Editing a minibinder against the phosphatase KdsC

A protein surface that mixes charged, polar and nonpolar side chains poses a chemical problem: a binder has to cover the greasy parts while making up for the water it strips from the rest. The site considered here, on 3-deoxy-D-manno-octulosonate 8-phosphate phosphatase KdsC from Pseudomonadota, was such a surface, built from strands, loops and helices.

Target sequence: MSDDTVLAAARGIRLMGFDVDGVMTDGTIWFGPDGDMMKGFNTLDGHGLKMLAGAGIEVIIISGRSSAAVRHRAQNLGITTTLLGVEDKREAMREIAAGRGIDMAQCGYMGDDIVDLPVLRACGFSAAPANAHFFVRQHVAWVGEADGGRGAVREVCEYLLDARGALDAMLQDCLR

Starting minibinder, 64 residues long: MSDDFTPRERRIFDAAWYLRRAVAALEAGDPERALELLRNHEEVTDDLPDYREAGRVLARRARQ

Predicted starting complex, target first:
């Protein structure tokens, strides 16, 4: 897609979904004797997600893994719709969009691995971190310069805000 | 008509999503999958007691 086409798609997004592992995290999963124990989240990403929600873009999580750490982080960020243990992310996104009365062209998703390609290709705006699988990077509209868990989520949040003309005002408000 | 759902309406949507998928998993003979989905249902229905009870009923059947 051209840069102008990507900007137009980004401007139209009303709902932005995120994968967790390899997007909100660096892809490391810490296992203990009772299973998946901890995940490392990035604080700059967290603030970016709050800015995005504050601009009226609904933020959601769709993940193939169930994790208490993810649910706690979502609660911490005020993210209400968190669909965990999802086998078919494309169908889950379609159901969310239908329930909100919006088109898939108004939905975005950020993912990092080939299992995310069906939902990435179905959304009007698709994004990946810099360290996403190479095939995913070739098939999304937007690829960040930062890695998953290292600011890539913040970067796409600012891209979406900038596409809507909202980023500069938000930054200037922080100087007052 | 509002363009946005309230946080409560979104939790109700999520609860229904998990419940439908848990029923489908039980019908497919996969109670371990159903219990995973019902655990997520319980988390989203913490403050929705009527919806929470439906999940508890299905979890009891999945464990049998």
């Amino acid at each position: 897609m051209s840069d102008d086409t990507v900007l137009a798609a980004a401007r139209g997004i009303r709902l932005m979904g995120f994968d967790v592992d390899g997007v909100m995290t660096d892809g490391t999963i810490w296992f203990g004797p009772d299973g998946d124990m901890m995940k490392g989240f990035n604080t700059l990403d967290g603030h970016g997600l709050k800015m995005l929600a504050g601009a009226g873009i609904e933020v959601i999580i769709i993940s193939g893994r169930s994790s208490a750490a993810v649910r706690h982080r979502a609660q911490n960020l005020g993210i209400t719709t968190t669909l965990l243990g999802v086998e078919d992310k494309r169908e889950a996104m379609r159901e969310i969009a239908a329930g909100r009365g919006i088109d898939m062209a108004q939905c975005g998703y950020m993912g990092d691995d080939i299992v995310d390609l069906p939902v990435l290709r179905a959304c009007g705006f698709s994004a990946a971190p810099a360290n996403a699988h190479f095939f995913v990077r070739q098939h999304v509209a937007w690829v960040g310069e930062a890695d998953g868990g290292r600011g890539a989520v913040r970067e796409v949040c600012e891209y979406l805000l900038d596409a809507r003309g909202a980023l500069d005002a938000m930054l200037q408000d922080c100087l007052r | 008509m509002s363009d946005d759902f309230t946080p409560r309406e979104r939790r109700i949507f999520d609860a229904a999503w998990y419940l439908r998928r848990a029923v489908a998993a039980l019908e497919a003979g996969d109670p371990e999958r159903a219990l995973e989905l019902l655990r997520n249902h319980e988390e989203v229905t913490d403050d929705l007691p009527d919806y929470r009870e439906a999940g508890r009923v299905l979890a009891r059947r999945a464990r049998q």

All structures and outcomes here were computed rather than measured, so read every effect on binding as a prediction. Each step made a single edit to the best design so far and was judged against it. The starting design could not be placed on the target with confidence.

Step 1. Glu36Asn, in the binder's second helix, reduced predicted binding. The edit exchanged a negative carboxylate for a shorter, neutral amide. Neither version had a reliable placement on the target, so no contact could explain the loss, and Glu36 stayed.

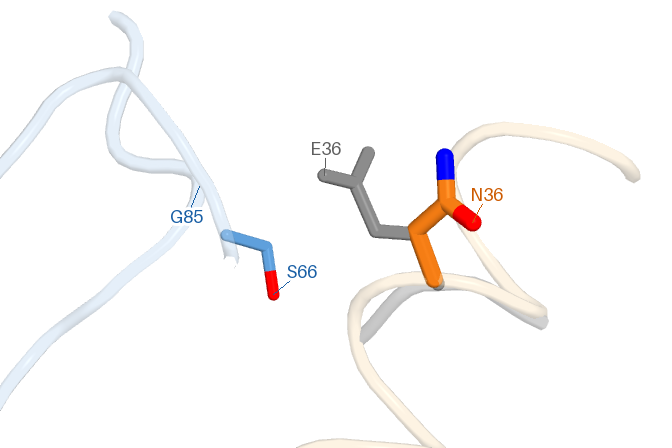
Glu36Asn near target Ser66 and Gly85, with the old side chain in gray, the new one in orange and target residues in blue. The close-ups each come from a single predicted structure, whose polar contacts are dashed; only those that persist from model to model count as bonds in the text.

Step 2. With Asp14His, in the first helix, the modelled interaction got weaker. A small acid gave way to a larger, mostly neutral ring. The binding arrangement was uncertain both before and after, which left the cause open, and the edit was dropped.

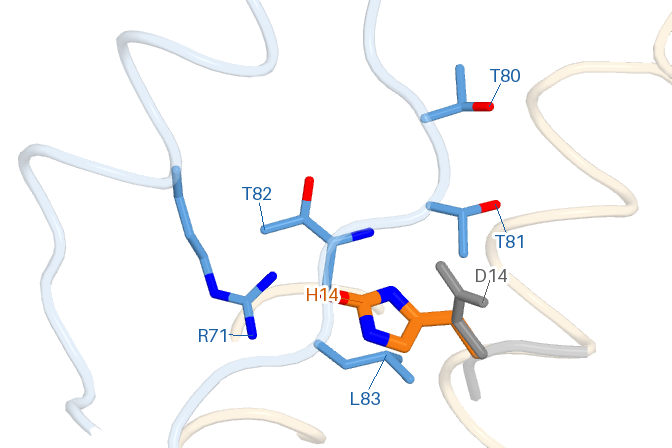
Asp14His with target Arg71, Thr80, Thr81, Thr82 and Leu83.

Step 3. Arg20Met, also in the first helix, came out behind in the prediction. Methionine kept a long, flexible side chain but removed the positive charge. The binder still found no convincing position, and the starting design remained the best so far.

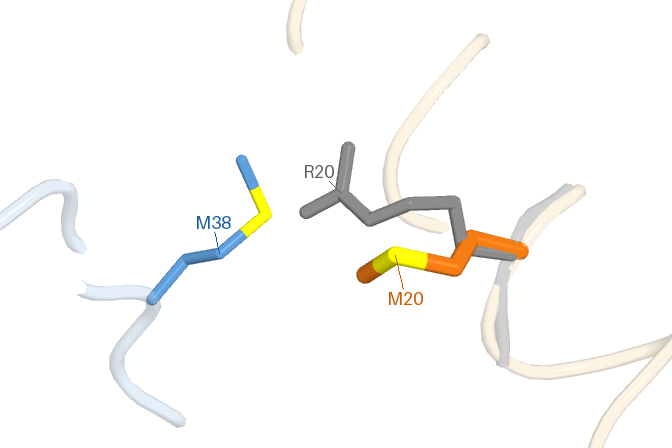
Arg20Met near target Met38, with the earlier binder overlaid on the variant's pose.

Step 4. Predicted affinity fell with Tyr18Ser. Serine preserved a hydroxyl at this first-helix position but gave up the ring and most of the reach. There were no dependable contacts to compare in either model, and Tyr18 was retained.

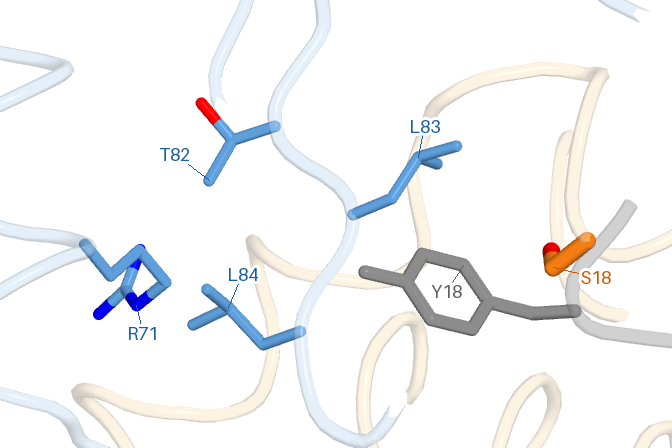
Tyr18Ser with target Arg71, Thr82, Leu83 and Leu84.

Step 5. Met1Gln, at the binder's amino terminus, improved predicted binding. The binder now had a defined position on the target, in which Gln1 only grazed target Arg14 and Gly101. A polar amide may suit an exposed chain end better than methionine does, but such faint contacts did not explain the gain. The edit was carried forward.

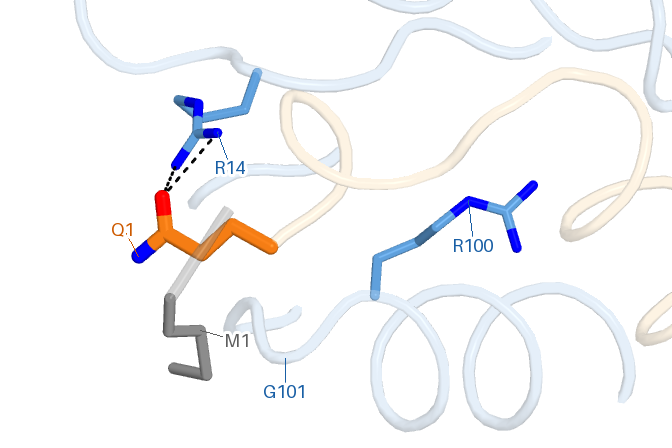
Met1Gln near target Arg14, Arg100 and Gly101, with the earlier binder overlaid on the variant's pose.

Step 6. Arg10Tyr, in the first helix, weakened the modelled interaction. Binder Arg10 had rested against target Glu58 and Thr80 and formed a salt bridge with Glu58, although it also lay near the like charge of target Arg100. With tyrosine, the binder's placement became uncertain. Losing the salt bridge probably outweighed any relief from repulsion, and the edit was discarded.

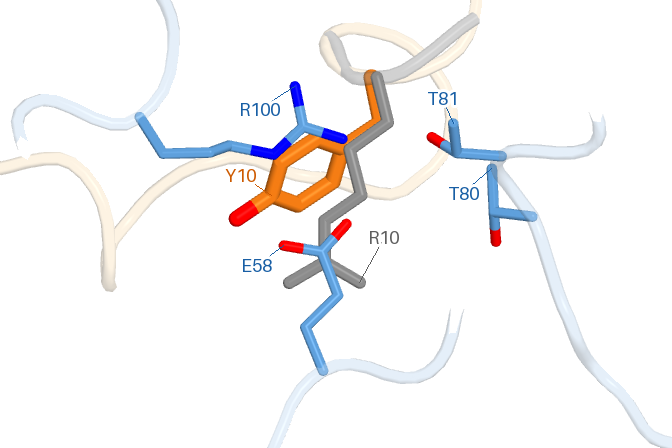
Arg10Tyr with target Glu58, Thr80, Thr81 and Arg100.

Step 7. Predicted affinity fell sharply with Asp14Ala. The binder's aspartate had hydrogen-bonded to target Thr81 and sat against Thr81 and Leu83. Alanine's methyl group could make no such bond, and the variant no longer docked convincingly. This suggested that the small polar side chain helped to locate the first helix on the target. Asp14 stayed.

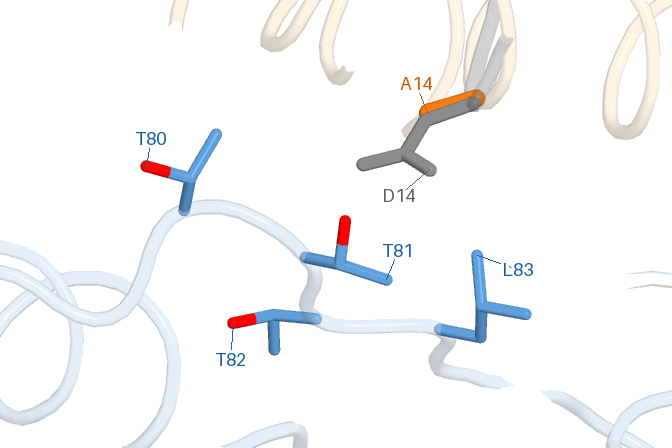
Asp14Ala overlaid on the earlier design's pose, with target Thr80, Thr81, Thr82 and Leu83.

Step 8. Arg10Lys came out ahead in the prediction. Lysine preserved the salt bridge to target Glu58 and the packing against Glu58 and Thr80, while the close approach to the charge of target Arg100 disappeared. Elsewhere, binder Phe13 lost its contact with target Glu95. Read alongside the tyrosine result, this suggested that a positive charge was useful here, and that lysine's compact ammonium group supplied it with less repulsion than arginine's broad guanidinium. Lys10 joined the best design so far.

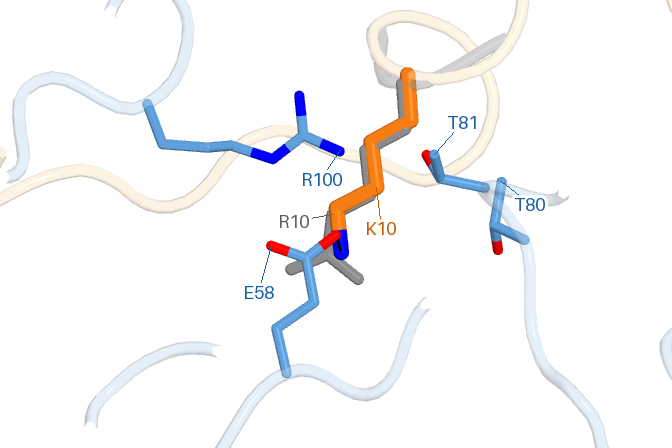
Arg10Lys with target Glu58, Thr80, Thr81 and Arg100.

Step 9. Asp50Glu, in the third helix, left predicted binding essentially unchanged. Neither acid made a lasting contact with the target, so lengthening the side chain while keeping its charge presumably had little to act on. Asp50 was kept.

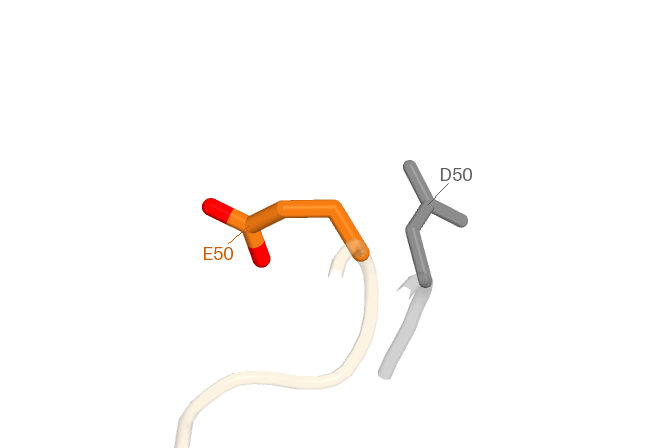
Asp50Glu, with no target residue close enough to be drawn.

Step 10. The modelled interaction got much weaker with Tyr18Phe. Binder Tyr18 had lain against target Leu83 while hydrogen-bonding to target Arg71 and the backbone of Thr82 and Leu84. Phenylalanine lacked only the hydroxyl, yet the binder lost its defined placement. Since serine had also fared worse, albeit in an earlier design, the position probably needed both the hydroxyl and the ring that held it within reach. The edit was rejected.

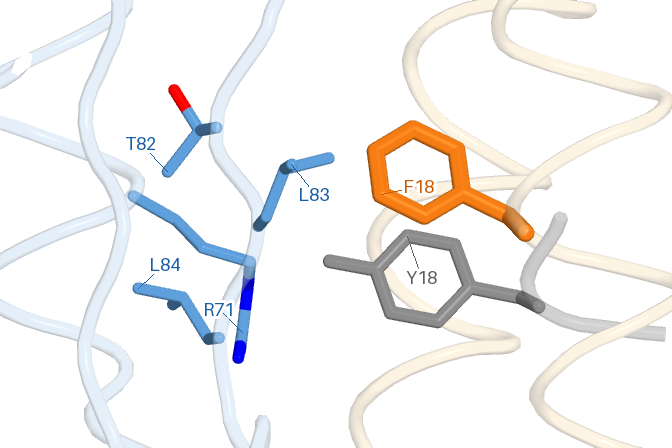
Tyr18Phe with target Arg71, Thr82, Leu83 and Leu84.

Step 11. Predicted affinity rose with Val44Ile, in the second helix. Both side chains merely brushed target Arg71. Elsewhere, binder Asn40 gained packing against target Leu84, and binder Tyr18 lost its hydrogen bond to the backbone of target Thr82. The extra carbon may have adjusted how the helix sat, making the benefit indirect. Ile44 was carried forward.

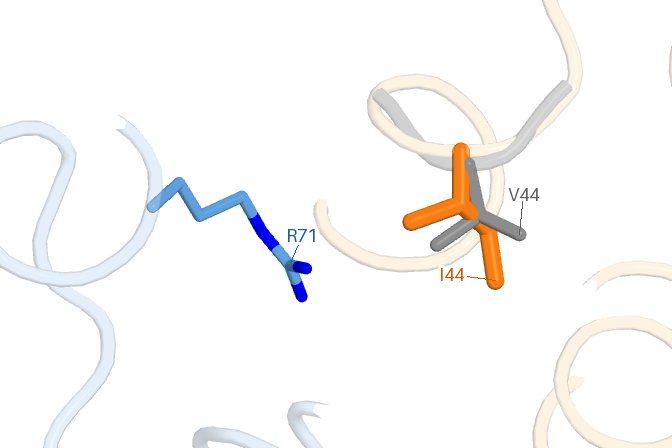
Val44Ile with target Arg71.

Step 12. Arg11Leu, in the first helix, came out far behind in the prediction. Arginine had only skimmed target Thr80, whereas leucine packed against it. Binder Tyr18 also regained its bond to the backbone of target Thr82, binder Glu36 met target Ser66, and binder Arg61 hydrogen-bonded to the backbone of target Gly99. These gains did not explain the loss, a reminder that added contacts need not mean better predicted binding. Arg11 stayed.

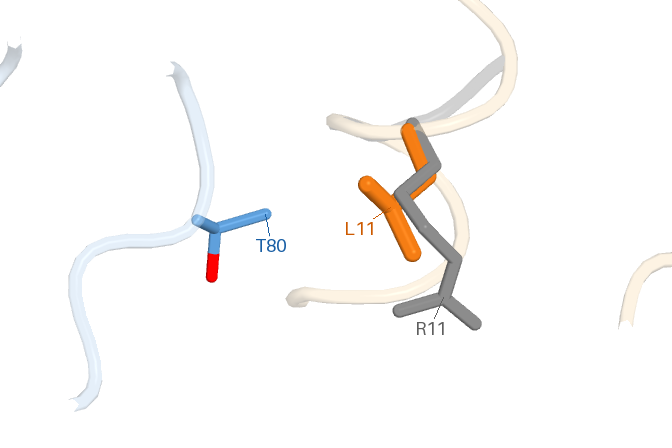
Arg11Leu with target Thr80.

Step 13. Arg20Phe greatly reduced predicted binding. Binder Arg20 had made only glancing contact with target Glu95, but the phenylalanine variant could not be placed reliably. Both nonpolar replacements tried here, methionine and phenylalanine, had now lost ground, so a charged, well-hydrated side chain near that target acid may have mattered more than its light contact implied. Arg20 was retained.

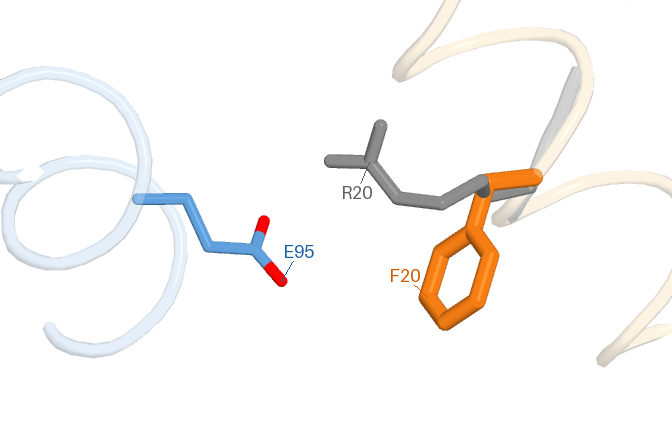
Arg20Phe overlaid on the earlier design's pose, with target Glu95.

Step 14. With Phe13Thr, in the first helix, predicted affinity fell. Phenylalanine had lightly touched target Gly99, and threonine made similarly faint contact with target Arg100. Those contacts said little about the cause, though a small, beta-branched residue covers less surface and generally suits a helix less well. The edit was dropped.

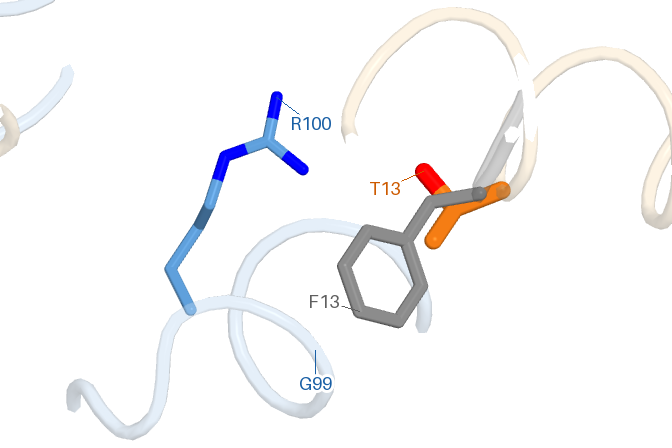
Phe13Thr with target Gly99 and Arg100.

Step 15. Phe5Tyr, in the loop before the first helix, came out about level in the prediction. Tyrosine kept the packing against target Arg100 and added a hydrogen bond to the backbone of target Gly99, while binder Lys10 also came to rest against Arg100. The new bond may only have repaid the cost of taking its partners out of water. The edit was not adopted.

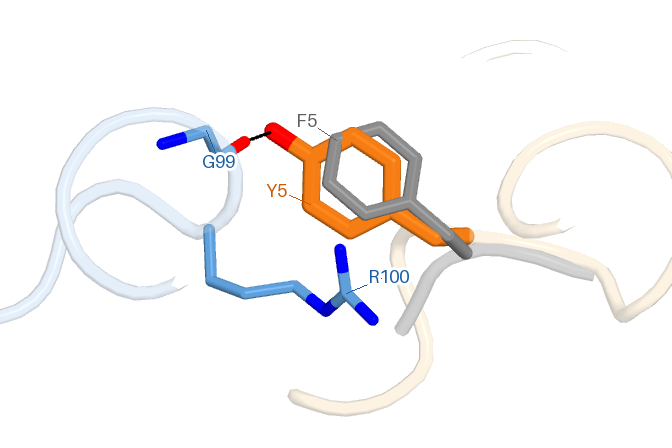
Phe5Tyr with target Gly99 and Arg100.

Step 16. Asp14Asn made the modelled interaction weaker. Asparagine retained the hydrogen bond to target Thr81 and the packing against Thr81 and Leu83, so no missing contact accounted for the result. With histidine and alanine also behind, a reasonable inference was that the carboxylate itself mattered, through its charge or its strength as a hydrogen-bond acceptor. Asp14 again stayed.

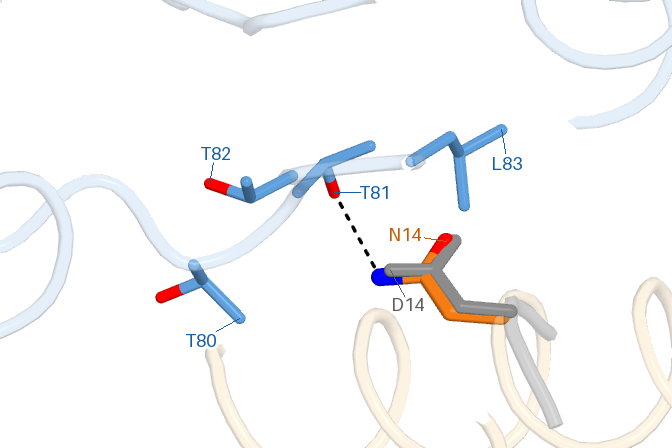
Asp14Asn with target Thr80, Thr81, Thr82 and Leu83.

Step 17. The modelled interaction got stronger with Phe5Leu. Leucine leaned on target Arg100, as phenylalanine and tyrosine had, and the contacts showed no clear reason for the gain. A smaller aliphatic group may have fitted along the arginine side chain more easily than either ring. Leu5 entered the best design so far.

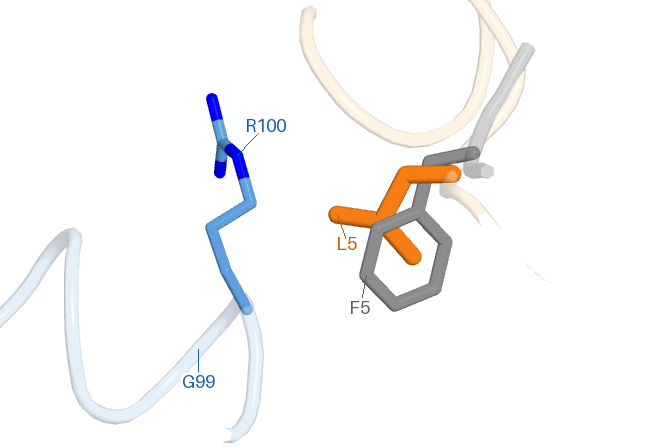
Phe5Leu with target Gly99 and Arg100.

Step 18. Predicted binding was roughly unchanged by Arg21Tyr, in the first helix. Arginine's salt bridge to target Glu95 gave way to a hydrogen bond and packing with the same residue, and binder Arg20 took over the salt bridge. Binder Tyr18 regained its bond to the backbone of target Thr82, and binder Glu36 met target Ser66. However, binder Trp17 lost its packing against target Ala92 and Glu95, as did binder Asn40 against target Leu84. The gains and losses apparently cancelled, and Arg21 was kept.

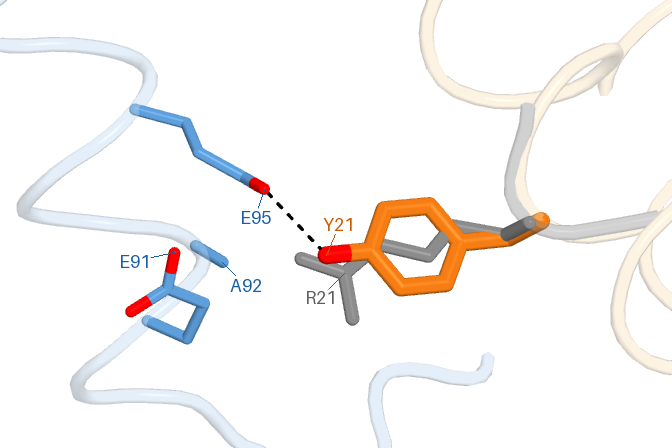
Arg21Tyr with target Glu91, Ala92 and Glu95.

The best design overall came from step 17 and carried Met1Gln, Phe5Leu, Arg10Lys and Val44Ile. It came out far ahead of the starting design in the prediction, and its interface was modelled with confidence.

Final sequence: QSDDLTPREKRIFDAAWYLRRAVAALEAGDPERALELLRNHEEITDDLPDYREAGRVLARRARQ

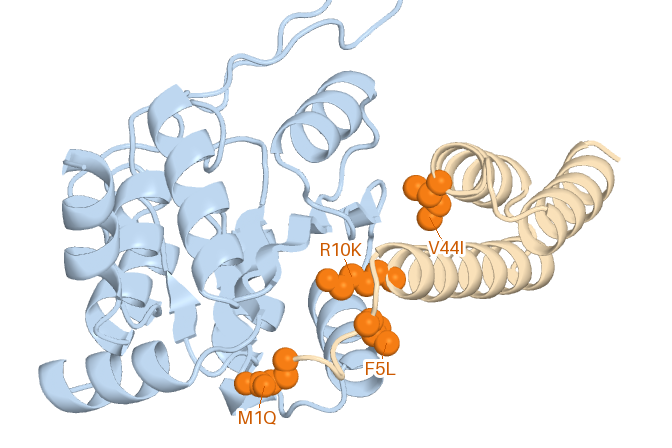
The whole final complex, with the target in pale blue, the binder in pale orange and side chains that differ from the start as orange spheres.

Against this target, the predictions favored precise polar groups along the binder's first helix. Position 14 called for aspartate, bonded to target Thr81 and resting against Leu83. Position 18 called for tyrosine, with its ring on target Leu83 and its hydroxyl reaching Arg71 and the Leu84 backbone. At position 10, lysine did best, pairing with target Glu58 beside the positive Arg100. In the preceding loop, leucine at position 5 was preferred to either aromatic residue against target Arg100.

The rest of the final modelled interface combined aromatic cover with polar partners. Binder Phe13 lay on target Glu95, Ile96 and Gly99, and binder Trp17 covered target Leu83, Val86, Ala92 and Glu95. That same Glu95 accepted a hydrogen bond from Trp17 and paired with binder Arg21, where tyrosine was also tolerated. From the binder's second helix, Arg33 paired with target Glu87 and bonded to the Gly85 backbone, Glu36 bonded to target Ser66, Asn40 engaged target Ser66, Arg71 and Leu84, and Glu43 rested on target Arg71. Binder positions 17, 33, 40 and 43 were never edited, so their preferences remained untested.

The predictions also favored glutamine at binder position 1 and isoleucine at 44, although both hardly met the target. They argued against removing the Tyr18 hydroxyl, the Asp14 carboxylate or the positive charge at position 10, against shrinking Phe13 to threonine, and against making Arg11 or Arg20 nonpolar, however slight their contacts looked.